The starting design is a 114-residue nanobody that lays its three CDR loops against a mostly helical face of a DUF982 domain-containing protein from the Rhizobium/Agrobacterium group. Its binding effects, like every structure and outcome here, are computed rather than measured and may be mistaken.

Target: MIIQKSDRCADVVWAEPVMIQLRQGEPEKISGPLQALNCLAQRWPEAEGEQYWKAKKLCMAALGERIPCAGVRDAFVAAAAEAHMLVTRN

Starting nanobody: QVQLVESGGGLVQAEGSLRLSCLVSGDVNFYIYAGWYRQAPGKQREFVARIHVFGEIEYADSVRGRFTISKDNSKKTLYLQMGSLQPEDTAVYYCRLRIRRDYWGQGTQVTVSS

Modelled complex:
């Protein structure tokens, strides 16, 4: 189910959240680009890697309304997988 | 329900300094960017300085080297340290915060006299 409430990227809620697990913590649900940016900016354990930099750049551009919001979820998933934080069982 | 309150403006002589503060209130844990803009009489509002969420800082060319933007996350306060002030820096200075939408303060007047 795809829910799209607004033209603004900050208001997008993904129909399928991304589940991530930060180092030994409980898994958490990331439901949209704004939450993804917050996670990348403030909670990413080691802020390096090709997918991390791509996700950071894409999130910033999309939330700054310079590009469409499409692809933000996929970029975040790739970054989470690269950092070994992606929970693959939903 | 985000509110921005500027303070620290006033009258200062040329070559003087001022520090502006912007207190962020409401349920705000982060922002895409935060910054300062200014509007002189008869002119359009113009960019002065901003900090992006990842820490990158930008300045307008007219203030580079004289102004310093900073933040104190524990106090939820954005600062603008203004040095080597000139009469052309006279303006109302506004704090801006970009999260889900843009939020603006009501402004604080800075007047630089000769």
């Amino acid at each position: 189910m795809i829910i799209q409430k607004s033209d603004r990227c900050a208001d997008v809620v993904w129909a399928e959240p991304v589940m991530i697990q930060l180092r030994q913590g409980e898994p958490e649900k990331i439901s949209g680009p704004l939450q993804a940016l917050n996670c990348l900016a403030q909670r990413w354990p080691e802020a390096e890697g090709e997918q991390y930099w791509k996700a950071k750049k894409l999130c910033m551009a999309a939330l700054g309304e310079r590009i469409p919001c499409a692809g933000v979820r996929d970029a975040f998933v790739a970054a989470a997988a690269e950092a070994h934080m992606l929970v693959t069982r939903n | 329900q985000v509110q921005l309150v500027e303070s620290g403006g006033g009258l200062v002589q040329a070559e003087g300094s001022l520090r502006l503060s912007c207190l962020v209130s409401g349920d705000v844990n982060f922002y895409i960017y935060a910054g300062w803009y200014r509007q002189a009489p008869g002119k359009q509002r113009e960019f002065v300085a901003r900090i992006h969420v990842f820490g990158e800082i930008e300045y307008a060319d007219s203030v580079r080297g004289r102004f310093t933007i900073s933040k104190d996350n524990s106090k939820k306060t954005l600062y603008l340290q203004m040095g080597s002030l000139q009469p052309e820096d006279t303006a109302v200075y506004y704090c801006r915060l970009r999260i889900r939408r843009d939020y603006w303060g009501q402004g604080t007047q800075v007047t630089v006299s000769s």

Residues are numbered sequentially along each chain, not by an antibody scheme. In CDR1, Phe30 rests on the target's Leu34, Leu37 and Asn38, while Ile32 meets Leu34 and Leu63. In CDR2, His52 leans on the target's Met60, Val53 covers Leu37, Ala41 and Met60, and Phe54 lies against those same residues plus Leu40 and Lys56.

CDR3 supplies the charges. Its Arg98 forms a salt bridge with the target's Glu65 and a hydrogen bond to the backbone of Leu63, but also sits near the positively charged Arg8. Its Arg100 pairs with the target's Asp11, packs against Ala10 and Leu34, and makes hydrogen bonds involving backbone atoms with Arg8 and Ala10. Each round mutates the best design so far, the baseline, and is judged against it.

Round 1 tries I32T and I99R. With both present, predicted binding appears diminished. Originally Ile32 packs against the target's Leu34 and Leu63, and Ile99 just brushes Ala10. The variant has no reliable pose, so its contacts are unknown. Threonine offers less greasy surface to the leucines, and arginine adds positive charge near the target's Arg8, so either could be responsible.

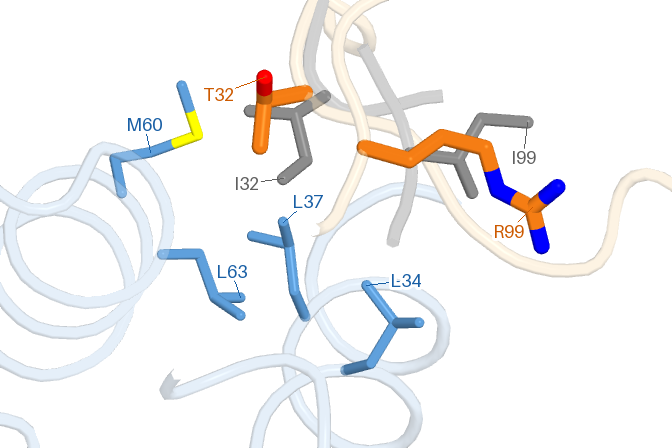
I32T and I99R, overlaid on the earlier pose near the target's Leu34, Leu37, Met60 and Leu63, with old side chains in gray, new ones in orange and target residues in blue. In every panel, a dashed line is a polar contact in that particular model; some don't hold up in repeat predictions, and the text doesn't count them.

Round 2 pairs F30M with R98K, and predicted affinity stands below the baseline's. Again the model cannot place the nanobody with confidence. Methionine replaces the ring lying on the target's Leu34, Leu37 and Asn38 with a flexible chain. Lysine keeps Arg98's charge but may not reproduce its bonds to Glu65 and Leu63. The two effects cannot be separated.

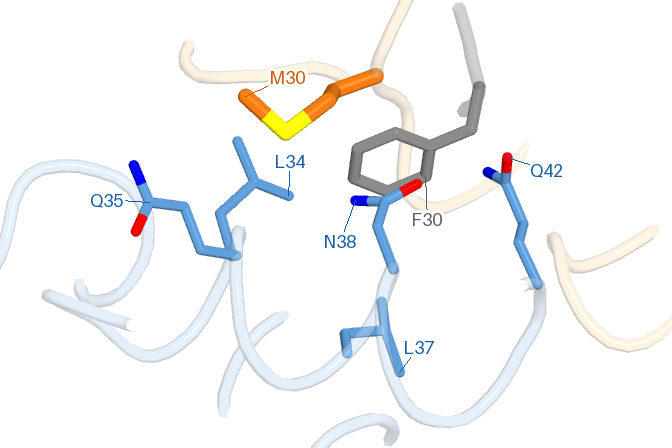
F30M beside the target's Leu34, Gln35, Leu37, Asn38 and Gln42.

Round 3 makes H52N alone, and the computed verdict is strongly beneficial. Asparagine packs on the target's Met60, as histidine did. The only new contact looks unfavorable, with the nanobody's Arg50 coming near the target's Arg66, so the contacts do not explain the gain. Perhaps the smaller side chain lets CDR2 settle more comfortably. H52N joins the baseline.

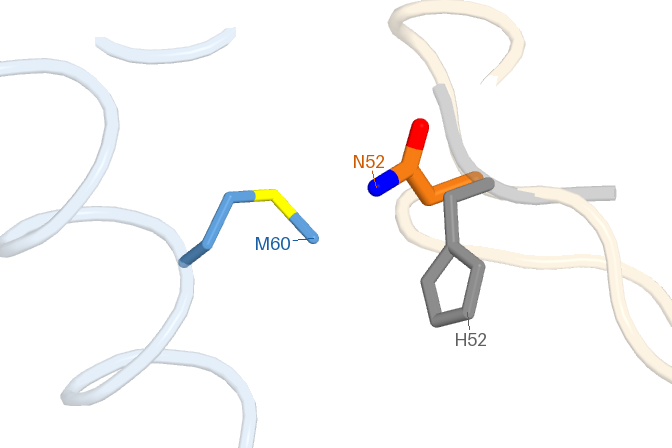
H52N next to the target's Met60.

Round 4 combines F30N and R98Y, and modelled binding appears greatly diminished. No dependable pose emerges. The pair removes both Phe30's aromatic packing on the target's Leu34, Leu37 and Asn38 and the charge that let Arg98 pair with Glu65. Giving up both at once may be too much, even though tyrosine would end the repulsion from Arg8.

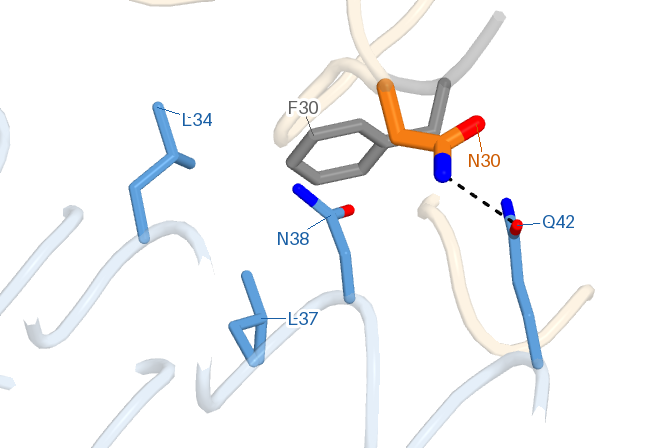
F30N with the target's Leu34, Leu37, Asn38 and Gln42.

Round 5 takes F30N with I99G, and predicted affinity rises above the baseline's. Asn30 keeps contact with the target's Leu34 and Asn38 and trades Leu37 for Gln35, polar company that suits an amide. The neighboring Tyr31 gains a backbone hydrogen bond to Asn38. Gly99 grazes Ala10 and Leu34, as isoleucine did, and now Arg8 too. Arg100 loses its bond to the Ala10 backbone, and Arg50 is no longer close to Arg66.

Glycine may give CDR3 room to adjust, though neither mutation can take the credit alone. Both are carried forward. F30N has now appeared in a losing pair and a winning one, a reminder that a mutation's fate depends on its context.

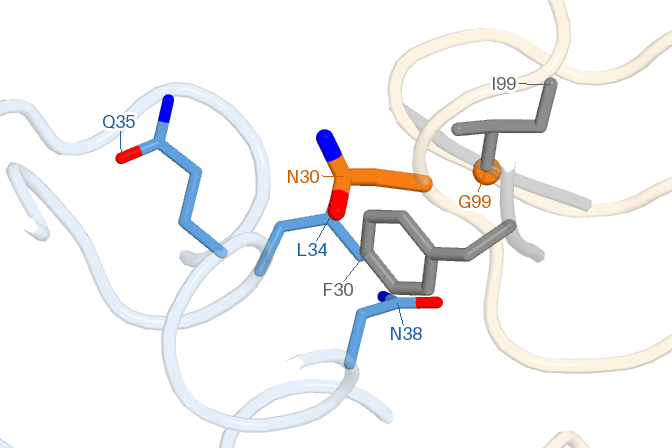
F30N and I99G, with the old nanobody overlaid on the new pose, near the target's Leu34, Gln35 and Asn38.

Round 6 tests N29P with R98Y, and the computed verdict is inconsequential. Proline gives up Asn29's faint touch on the target's Asn38. In this baseline, Arg98's only notable contact is its uncomfortable closeness to the target's Arg8, which tyrosine merely skims. Apparently little is at stake at either position, unless the effects cancel. Neither mutation is kept.

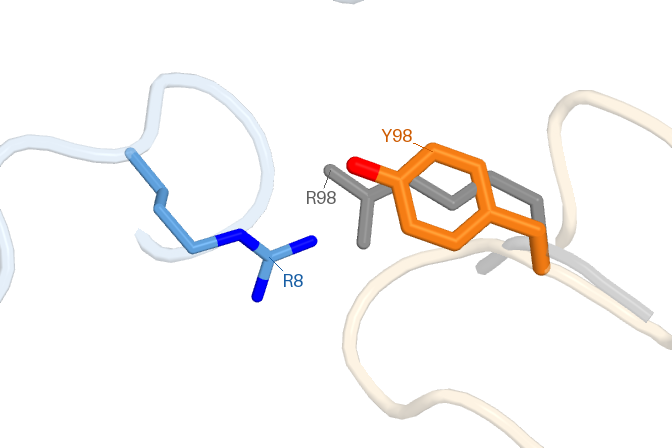
R98Y beside the target's Arg8.

Round 7 introduces N29S and N30D, and binding is predicted to weaken. Ser29 brushes the target's Asn38 just as asparagine did, and Asp30 keeps the packing on Leu34, Gln35 and Asn38, so the contacts offer no explanation. One possibility is that aspartate pays to shed water here without finding a positive partner, but serine may also contribute.

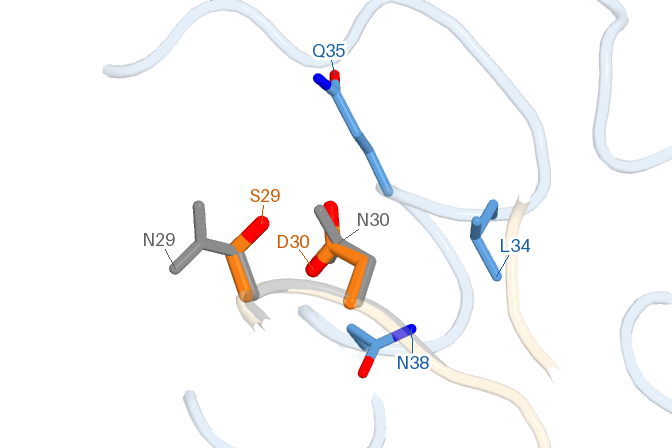
N30D and N29S near the target's Leu34, Gln35 and Asn38.

Round 8 brings N30S and F54W, and expected affinity falls far below the baseline's. The variant finds no convincing pose. In the baseline, Phe54 fits among the target's Leu37, Leu40, Ala41, Lys56 and Met60, a site that may be too tight for tryptophan's double ring. Serine also has less reach than Asn30 toward Leu34, Gln35 and Asn38, so the blame remains unassigned.

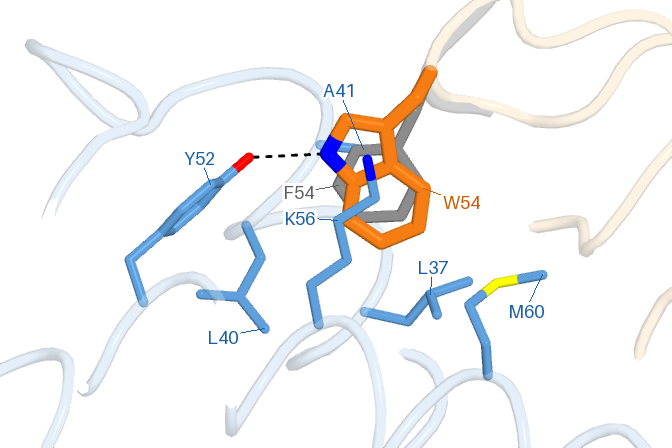
F54W among the target's Leu37, Leu40, Ala41, Tyr52, Lys56 and Met60.

Round 9 makes Y31I, which the prediction finds detrimental. The hydrogen bond to the target's Asn38 survives, since it comes from the nanobody's backbone. Next door, however, Ile32 loses its packing on the target's Met60. This suggests that the side chain at 31 matters indirectly, by helping to position the loop.

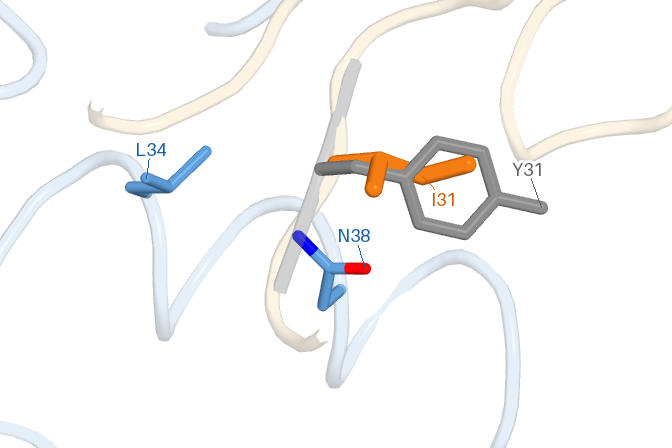
Y31I near the target's Leu34 and Asn38.

Round 10 tries G99P, and predicted binding appears sharply diminished. Glycine's light contacts with the target's Arg8, Ala10 and Leu34 disappear, and Ile32 again comes away from Met60. Proline restricts the backbone and has no amide hydrogen to donate, so it probably prevents a CDR3 shape that glycine allows.

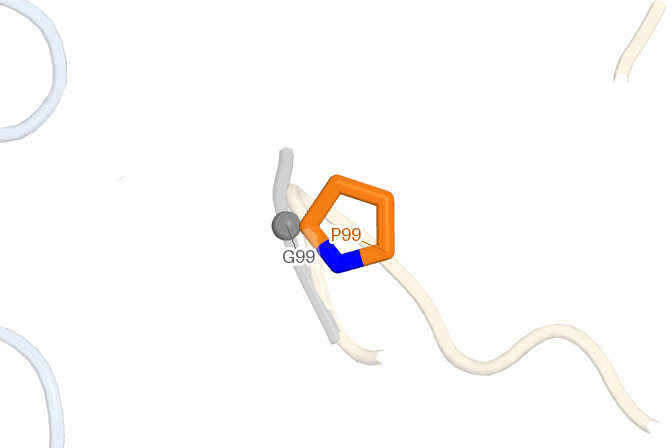
G99P, with no target residue close enough to be drawn.

Round 11 combines N29P with A34M, and computed affinity stands above the baseline's. Pro29 drops the slight contact with the target's Asn38, and the nanobody's position 34 has no steady hold on the target as either alanine or methionine. The gain in contacts comes in CDR2, where Val53 now packs against the target's Gln42.

The benefit is presumably indirect: proline might stiffen CDR1, and methionine might improve packing within the nanobody. N29P made no difference alongside R98Y, but neither of this round's mutations is tested alone. Both enter the baseline.

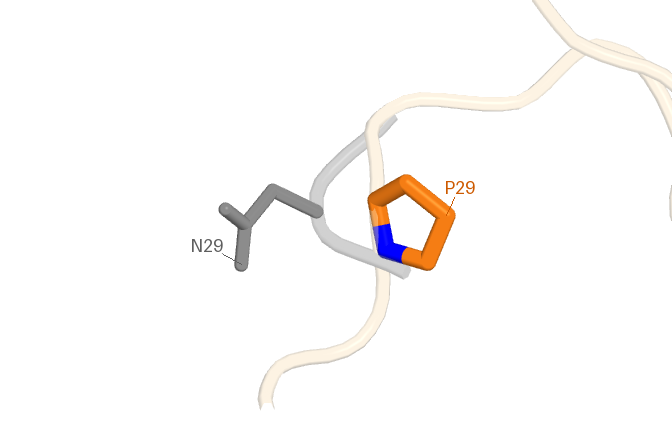
N29P, with no target residue near enough to be shown.

Round 12 pairs F54Y with G99L, and the modelled verdict is strongly detrimental. No trustworthy pose results. Tyrosine brings a hydroxyl to Phe54's largely hydrophobic site around the target's Leu37, Leu40 and Met60. Leucine adds bulk where Gly99, in the current baseline, makes a backbone hydrogen bond to the target's Arg8. Either change could unsettle the fit.

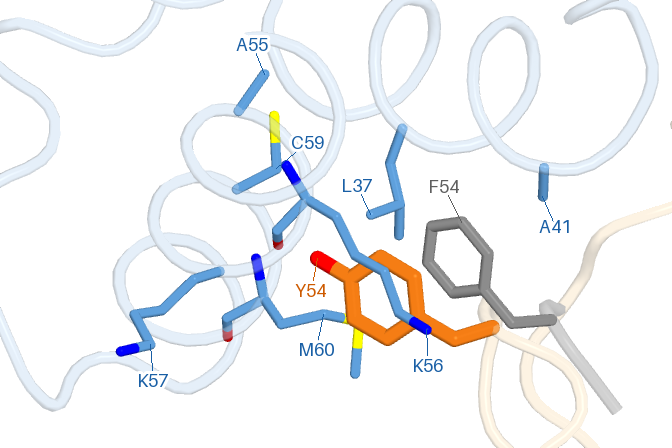
F54Y, overlaid on the earlier pose, among the target's Leu37, Ala41, Ala55, Lys56, Lys57, Cys59 and Met60.

Round 13 makes G99E, and in its presence predicted binding appears much reduced. A negative charge near the target's Arg8 might seem attractive, yet the nanobody no longer docks with any certainty. Gly99 binds that arginine through its backbone, and the likely lesson is that this close approach depends on glycine's small size and flexibility.

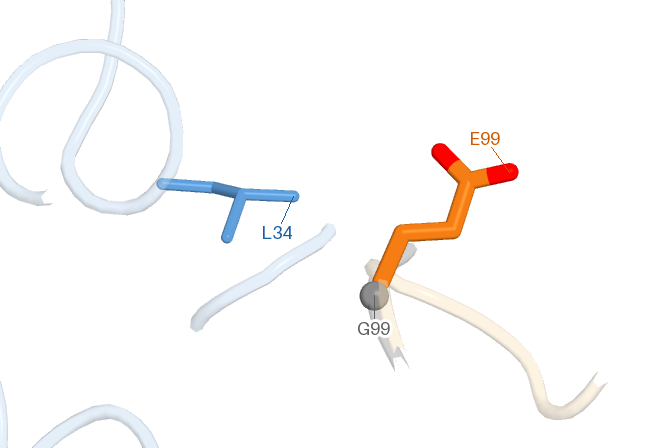
G99E, overlaid on the earlier pose, near the target's Leu34.

Round 14 tests Y31F, and predicted affinity is about level with the baseline's. The backbone hydrogen bond to the target's Asn38 remains. Val53's contact with Gln42 and Gly99's bond to Arg8 both lapse without evident cost, so neither seems essential on its own. The tyrosine's hydroxyl looks dispensable too, but with no gain, Tyr31 stays.

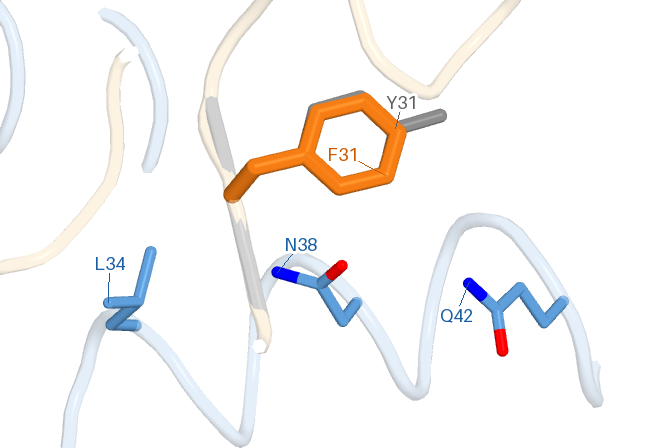
Y31F with the target's Leu34, Asn38 and Gln42.

Round 15 makes Y31L, and the computed verdict is heavily detrimental. The backbone still bonds to the target's Asn38, while Val53 loses Gln42. Phenylalanine shed that same contact harmlessly, so the contacts cannot account for the drop. With tyrosine and phenylalanine tolerated and both isoleucine and leucine penalized, the best inference is that the loop needs an aromatic ring here.

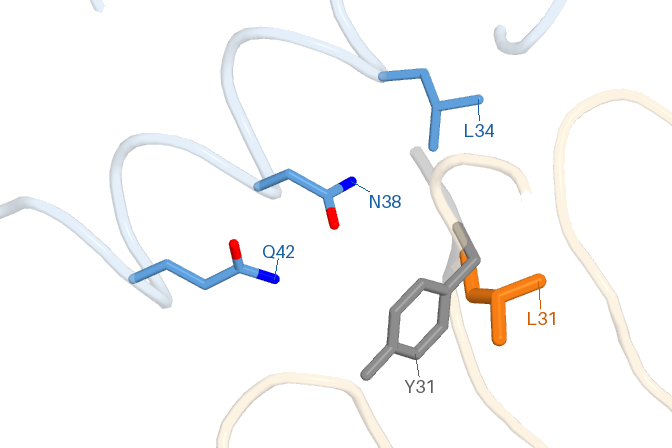
Y31L with the target's Leu34, Asn38 and Gln42.

Round 16 combines I32Y and F54M, and modelled binding appears greatly diminished. Ile32 packs on the target's Leu37, Met60 and Leu63, whereas tyrosine keeps Leu63 and swaps the others for Leu34. Met54 retains Leu37, Lys56 and Met60 but misses Leu40 and Ala41, which the phenyl ring reached. The nanobody's Glu56 also loses its salt bridge to the target's Lys56. Together, the mutations seem to loosen the hydrophobic center of the interface.

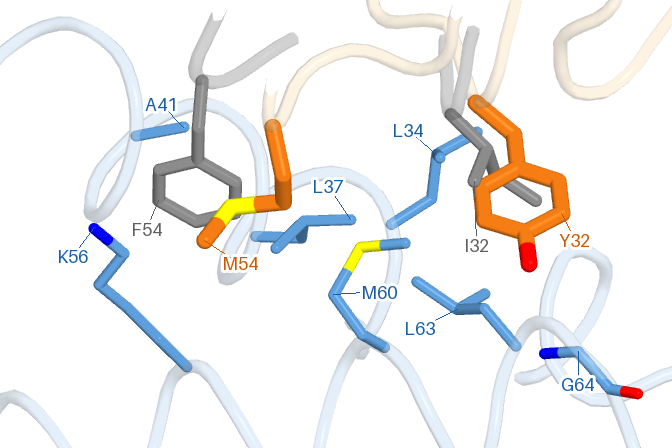
F54M and I32Y among the target's Leu34, Leu37, Ala41, Lys56, Met60, Leu63 and Gly64.

The best design overall is the one from round 11, carrying N29P, F30N, A34M, H52N and I99G. It is predicted to bind far better than the start, and its modelled interface is a confident one.

Final nanobody: QVQLVESGGGLVQAEGSLRLSCLVSGDVPNYIYMGWYRQAPGKQREFVARINVFGEIEYADSVRGRFTISKDNSKKTLYLQMGSLQPEDTAVYYCRLRGRRDYWGQGTQVTVSS

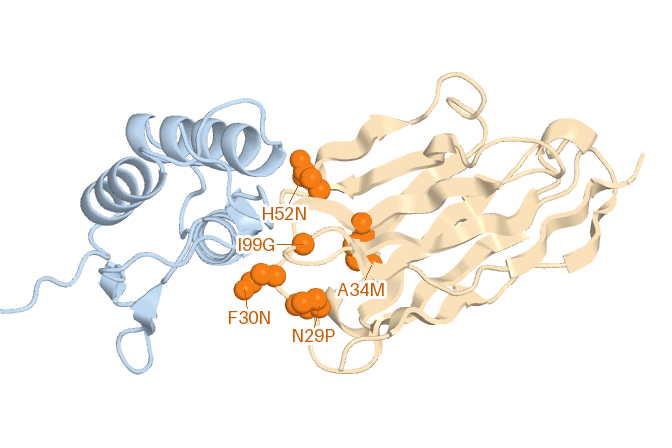
The final complex, with the target in pale blue, the nanobody in pale orange and side chains that differ from the start as orange spheres.

For this target, the predictions favor a closely fitted hydrophobic center. The nanobody's Ile32, Val53 and Phe54 together cover the target's Leu37, Leu40, Ala41, Met60 and Leu63. Keep branched aliphatic side chains at 32 and 53 and a plain phenyl ring at 54. Every variant that altered 32 or 54 fared worse, though always with a second mutation present. Beside the target's Met60, asparagine at 52 is strongly preferred to histidine.

Around that center, the predictions favor neutral polar contacts and a well-supported backbone. Asn30 meets the target's Leu34 and Asn38, and position 31 bonds to Asn38 through its backbone while needing an aromatic side chain. The nanobody's Pro29 and Met34 help as a pair without steadily touching the target. At the edges, its Glu56 pairs with the target's Lys56, Gly99 and Arg100 offer their backbones to Arg8, and Arg100 rests against Asp11. Avoid isoleucine or leucine at 31, be wary of a negative charge at 30, and keep rigid, bulky or charged residues out of position 99.